# Tuning a minibinder against a MABP domain-containing protein

The target is a MABP domain-containing protein: MQFDTPGGPVDIAITDLTVAGWTGRDRAAVDHHIAELAELGVAPPSQVPLYYRCGPELLTQSARIDVLGADSSGEAEPLLVMAEGKLWLGLGSDQTDRALEAHSVAHSKQVCPKPVARALWAFDEVADHLDQIELGSKILENGEWVSYQKGTLAAIRPLADLAQGGGLADGGAMLCGTLGAIGGVRPATRFRMRLADPVLNREITAEYEMRVLPVVA

The starting minibinder is: MKVRFSYRFGGENKSKEYTFEELKEELKKFLLSSRDFPNSPERIEIIKKMMKLYREMRKKEEKK

Folding the sequences together gives this model.
């Protein structure tokens, strides 16, 4: 897969994909969610955070993805890529089937493509101000672009900790968690995402369209 | 039996009638989709109200 960097284009062979879950920085809030879910009969995760393994073929730079049925939605997330001993920060969407998520979080991660932006930043350029980096998304809703997610990486566990805890190695990519959806998770036909560095005055953006495939049985 | 639950989220008013099983499934979807981040004050209020309604409906189901 070819990415654009400030030093020019780089070709990276991604052989392993991990989607980190339960990645909120406030552990008390995560534990409260676990307790509420347990009350509903949902087993707690085996560890916090939890590193879901997915097929790297789910990663795509295409501006269009196919999704099965009408109940999936995107999640803008920081993307980590490790190649030739160098850690990169990018932007991706953990497109997720919300009906399947209620039954199996792990399977819900495997059934949707994961669109990623073409741009990468060297992680060492942002490591000292990571918490100031803005993460957001918009969806096309009733013909208008509406704000869907808005915040900073301060809400997510330190990305270097996730890379280490998830065993991110050369050829690995990781989607590192997300922010809450304004108005709740809901389907849309188009998804626009942004990762912005206000210290270095730069941004990464991507947009993709969703085509809904019929569920046949 | 169905119970109506109404709330405001993201500047939109939402209202729906739920059976006990429908409410349980909606709560699971709502909580699982937010597992990666602390809830906003708005989401906390919605969850608190939905959980209260769930617990009330659960007590009624247990008495059957």

All structures and changes in binding described here are computed predictions, not measurements.

## The binder's first strand and helix

The first step, Phe5Ile, is predicted to leave the stability of the complex about the same. Position 5 lies in the binder's first strand, where neither the aromatic ring nor its branched replacement makes lasting contact with the target. The starting sequence remains the working design.

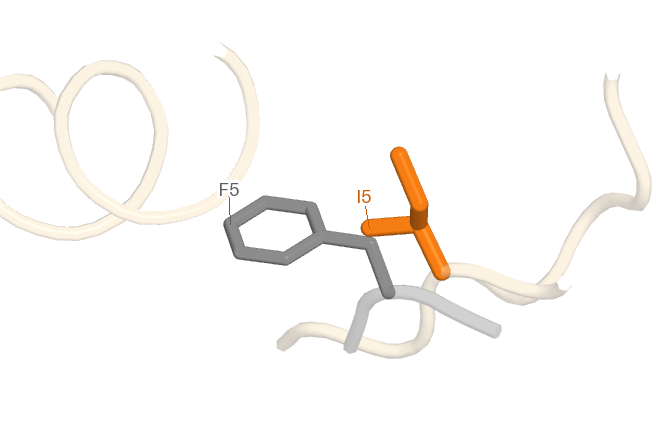
Phe5Ile has no target residue near enough to draw; close-ups show the old side chain in gray, the new one in orange and any target residues in blue. Each close-up shows one of several predicted models, with close polar atoms joined by dashes; the text counts only contacts that most of the models share.

Next come Leu27Met in the first helix and Phe37Ile in the loop after it, which together make no appreciable difference to predicted stability. Met27 rests against target Leu40, as leucine does. Ile37 keeps the contact with target Gly180, loses Leu179 and forms a backbone hydrogen bond to target His33. These hydrophobic swaps appear to trade comparable interactions, and neither is kept.

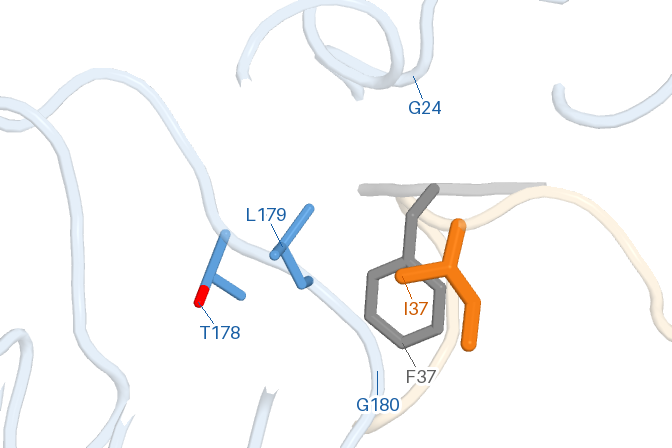
Phe37Ile is shown with target Gly24, Thr178, Leu179 and Gly180.

## The loop between the binder's helices

The loop substitutions Asp36Asn and Ser40Val are predicted to stabilize the complex. Like the aspartate, Asn36 hydrogen-bonds to the backbone of target Trp22 and pairs its own backbone with target Gly24. Val40 only grazes target Gly180, where serine has no lasting contact. Binder Leu31 also gains packing and a backbone hydrogen bond with target His33, and binder Pro38 meets target Val30.

A neutral amide may be easier to bury against backbone than a carboxylate, although the effects of the two substitutions cannot be separated. Both enter the working design.

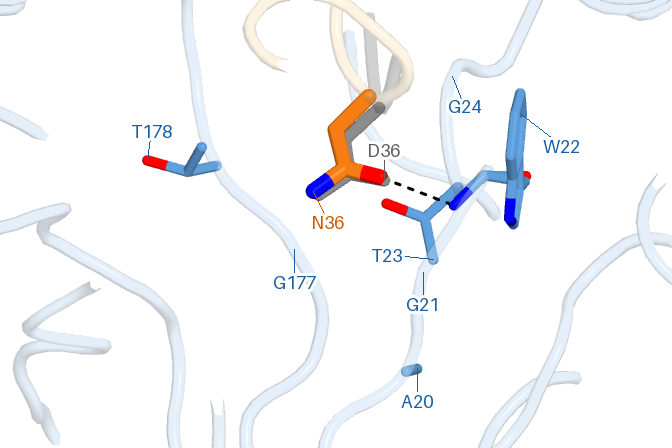
Asp36Asn is shown beside target Ala20 through Gly24, Gly177 and Thr178.

With Asn36His and, in the second helix, Arg43Tyr, predicted stability is essentially unchanged. His36 exchanges the hydrogen bonds to target Trp22 and Gly24 for one to Thr23, and lies against target Gly21 and Thr178. Tyr43 bonds to the backbone of target Ala181, whereas arginine only skims Gly184 and Val185. Gains and losses seem to cancel, and the pair is set aside.

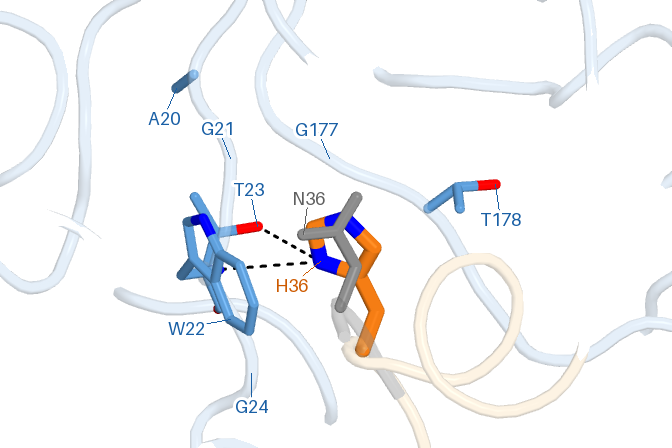
Asn36His is shown among target residues including Gly21, Trp22, Thr23 and Thr178.

The following step combines Glu12Lys, Arg35His and Arg43Glu, and the prediction is a more stable complex. In the second strand, Lys12 forms a salt bridge with target Glu141, where glutamate has no partner. In the loop, Arg35 has a salt bridge to target Glu101 but sits close to the positive target Lys109. His35 gives up that bridge, hydrogen-bonds to Lys109 and pairs backbones with target Trp22. Glu43 makes no lasting contact.

Better charge matching at positions 12 and 35 is a plausible explanation, though no single substitution can take the credit. All three are carried forward.

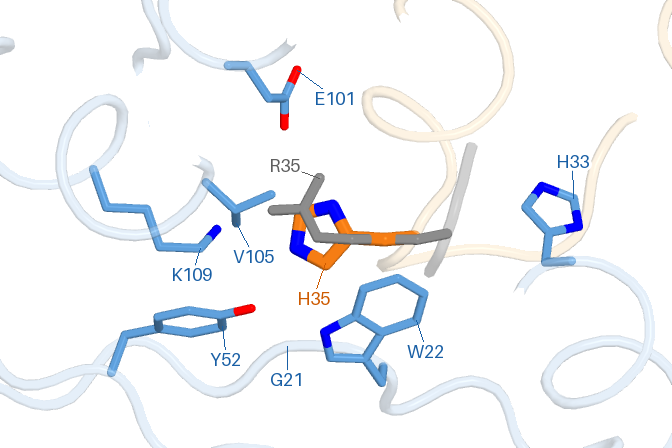
Arg35His is shown with target residues including Gly21, Trp22, Glu101, Val105 and Lys109.

Phe37Ser, made alone, is predicted to stabilize the complex. The phenylalanine spreads across target Thr178, Leu179 and Gly180, while serine touches only Leu179. However, the neighboring binder Pro38 now settles against target Ala29, Val30 and His33. A small polar residue may let the loop seat itself in a way that bulkier phenylalanine or isoleucine does not. Ser37 joins the working design.

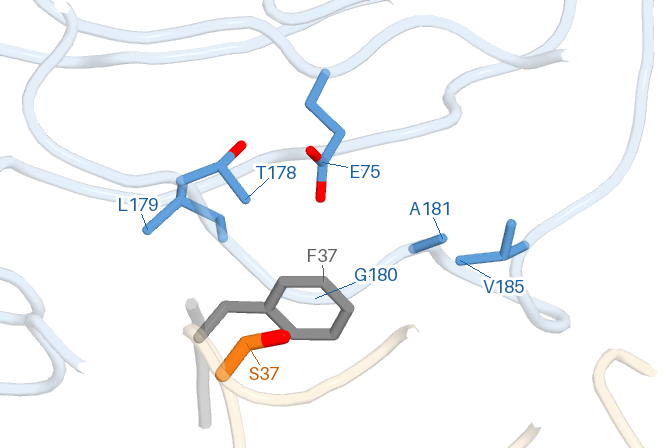
Phe37Ser is shown with target Glu75, Thr178 through Ala181, and Val185.

## Contacts around target Gly183, Val185 and Arg98

Together, Phe9Leu, Glu25Ala and Lys63Ala are predicted to destabilize the complex. Leu9 still lies on target Gly183 and Gly184, Ala25 loses a faint contact with target His103, and position 63 has no steady partner either way. Binder Leu31 and Ser34 also lose their hydrogen bonds to target His33, which may contribute. This step cannot apportion the cost, and none of the three is kept.

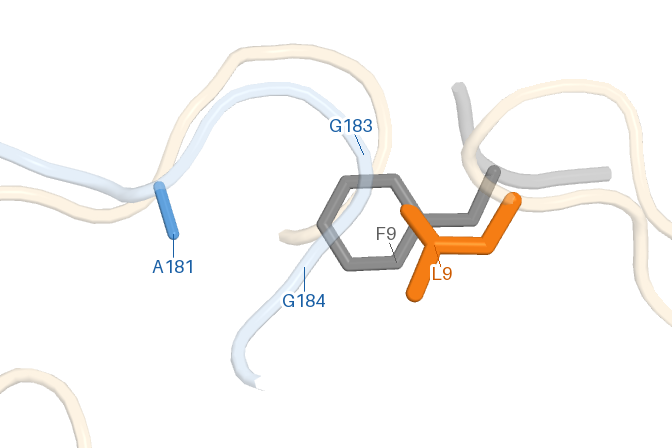
Phe9Leu is shown with target Ala181, Gly183 and Gly184.

Pairing Ser33Ala with Glu56Lys lowers the predicted stability of the complex. Near the end of the first helix, Ala33 touches target Val185 just as serine does, and neither residue at position 56 engages the target. The losses appear elsewhere: binder Pro38 leaves target Val30 and His33, and binder Met51 leaves target Leu40. The effect may therefore be indirect, and the working design stays as it is.

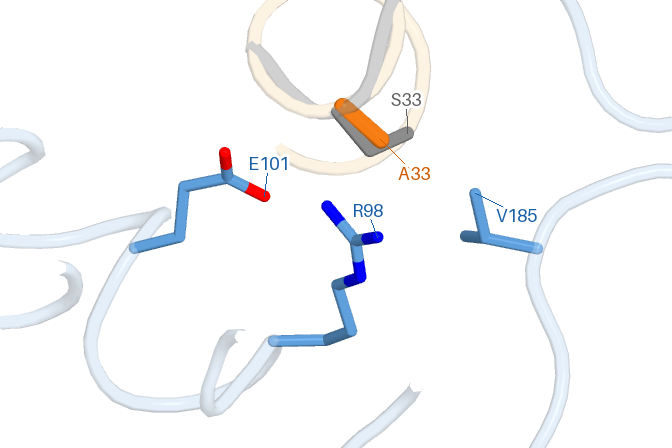
Ser33Ala is shown with target Arg98, Glu101 and Val185.

A step comprising Ser6Ile, Lys29Arg and Pro38Gly is predicted to destabilize the complex. Position 6 makes no lasting contact, and Arg29 reproduces the lysine's salt bridge with target Asp71 and its packing against Arg98. Gly38, however, loses the proline's contacts with target Ala29, Val30 and His33, and the salt bridge from binder Lys12 also disappears. Replacing a rigid ring with flexible glycine plausibly costs both packing and loop order, though that change is not isolated. The set is discarded.

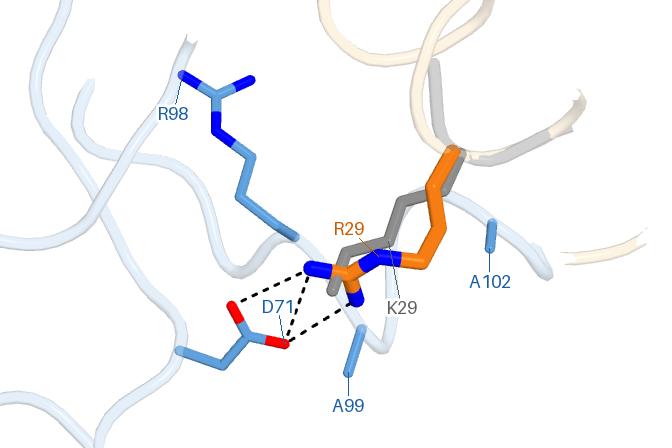
Lys29Arg is shown with target Asp71, Arg98, Ala99 and Ala102.

## The binder's loop and the end of its first helix

For Asn39Phe, the model predicts a destabilized complex. The asparagine only brushes target Asp26 and Ala29, whereas phenylalanine presses against target His33. Meanwhile, binder Leu31 loses its hydrogen bond to that histidine, binder Leu32 leaves target Glu101, and binder Lys12 parts from target Glu141. The ring seems to win its contact by disturbing others, so Asn39 stays.

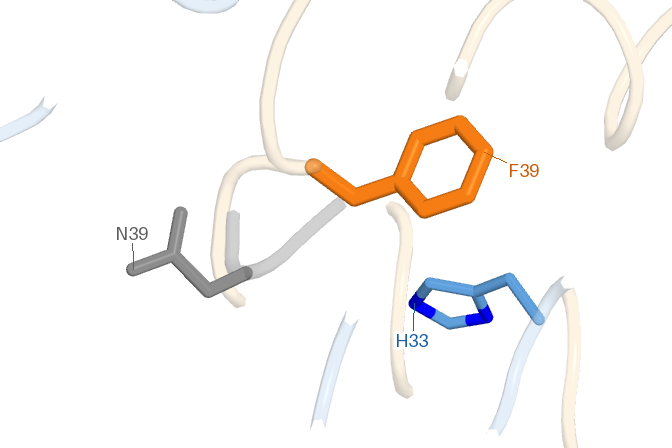
Asn39Phe is shown beside target His33, with the old binder laid onto the new pose.

Combining Phe9Leu, Phe30Ile and Ser33Ala is predicted to be roughly neutral. Leu9 keeps target Gly183 but loses Gly184, Ala33 keeps target Val185, and position 30 has no steady contact before or after. Binder Pro38 loses its packing, while binder Asn36 gains hydrogen bonds to the backbone of target Ala20 and Thr178. With no net gain, nothing is adopted.

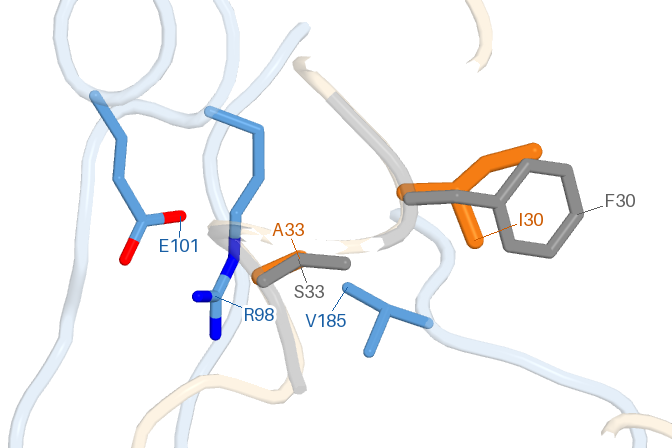
Ser33Ala and Phe30Ile are shown with target Arg98, Glu101 and Val185.

Phe9Leu and Ser33Ala, with Phe30 left in place, are predicted to destabilize the complex. Both new residues keep their predecessors' target partners, and the loop again trades Pro38 packing for Asn36 hydrogen bonds. Comparison with the previous step suggests that Phe30Ile offsets the cost of this pair, but the contacts do not show how. The pair is dropped.

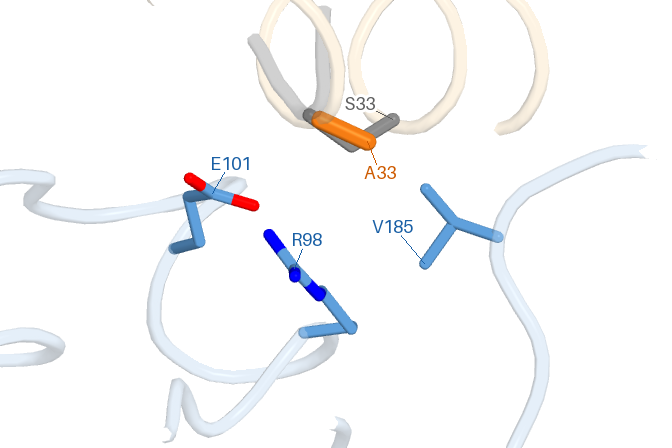
Ser33Ala appears alongside target Arg98, Glu101 and Val185.

## The binder's second helix

On its own, Met51Ala destabilizes the modelled complex. Methionine stretches across Glu36, Glu39 and Leu40 on a target helix, whereas alanine scarcely reaches Glu36. Binder Arg55 gains a salt bridge with target Glu36, but this apparently cannot replace the packing of a long, flexible hydrophobic side chain. Met51 is retained.

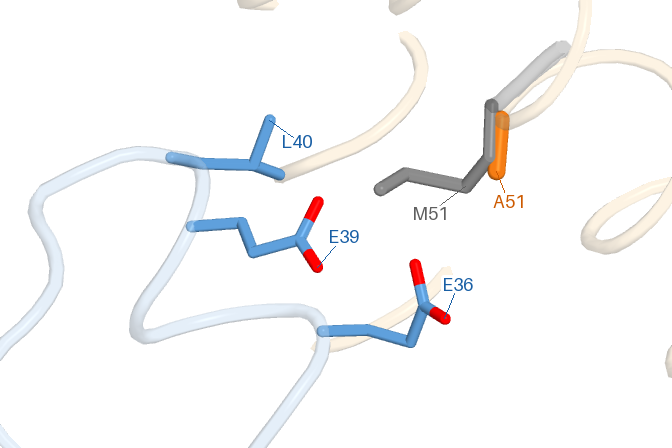
Met51Ala is shown with target Glu36, Glu39 and Leu40.

## The binder's strands

Introducing Phe9Leu, Asn13Asp and Lys49Arg is predicted to make the complex less stable. Leu9 touches target Gly183 but no longer Gly184, and positions 13 and 49 have no lasting target contact. Binder Lys12 loses its salt bridge with target Glu141, perhaps influenced by the new negative charge beside it. Binder Lys29 and Leu32 also lose packing against target Arg98 and Glu101, respectively. None of these substitutions is kept.

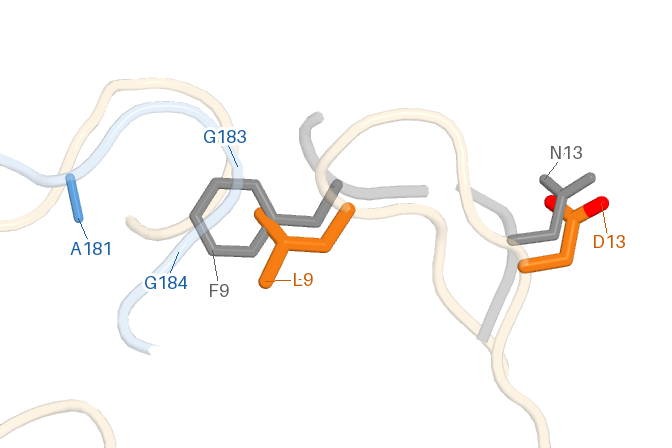
Phe9Leu and Asn13Asp are shown with target Ala181, Gly183 and Gly184.

Phe9Leu by itself is predicted to destabilize the complex. Both side chains touch target Gly183 and Gly184, so the partners alone do not explain the difference. Glycines leave their backbone exposed, and a flat ring may cover that surface better than branched leucine. Loop contacts shift too, with binder Asn36 leaving target Gly21 and binder Pro38 leaving target Ala29. This cost may have contributed to the earlier combinations containing Leu9, of which only the one with Phe30Ile breaks even. Phe9 stays.

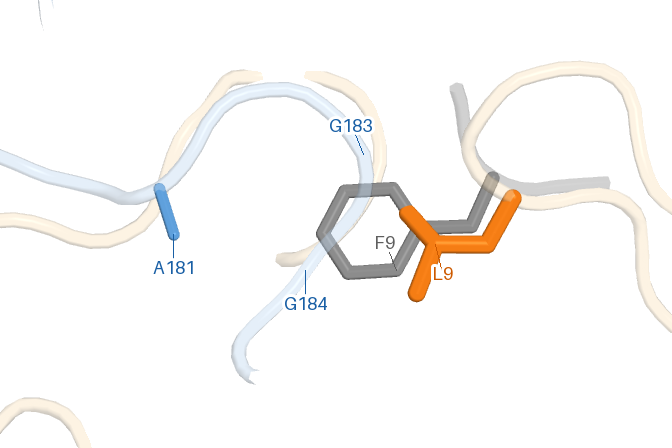
Phe9Leu appears alongside target Ala181, Gly183 and Gly184.

## The interface as a whole

The best design carries Glu12Lys, Arg35His, Asp36Asn, Phe37Ser, Ser40Val and Arg43Glu, and is predicted to form a far more stable complex than the starting binder.

Its sequence is: MKVRFSYRFGGKNKSKEYTFEELKEELKKFLLSSHNSPNVPEEIEIIKKMMKLYREMRKKEEKK

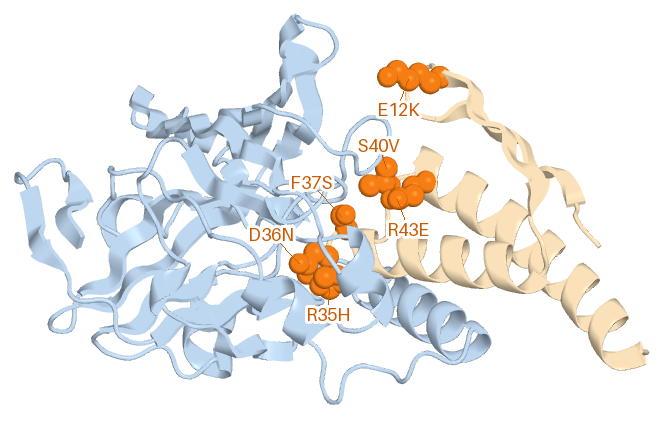
The whole final complex is shown with the target in pale blue, the binder in pale orange and the side chains that differ from the start as orange spheres.

The predictions favor hydrophobic cover for the target helix running from His33 to Leu40. Binder Leu27, Leu31, Leu32, Met51 and Tyr54 supply it, with the clearest evidence for a long side chain at position 51. Complementary charges surround this patch: binder Lys12 faces target Glu141, Lys29 faces target Asp71, and Arg55 and Arg58 face target Glu39. Over the target's Gly183 and Gly184, aromatic Phe9 is preferred to leucine.

In the binder's loop, the predictions favor polar, largely uncharged His35 and Asn36 beside target Gly21 through Thr23, followed by small Ser37 and rigid Pro38. Of these, only Ser37 is tested alone. The models argue against shortening Met51, returning phenylalanine to position 37 or adding it at 39 and, more tentatively, against glycine at 38 or alanine at 33. Against this target, a new contact tends to be worth little in the predictions if it unseats those already in place.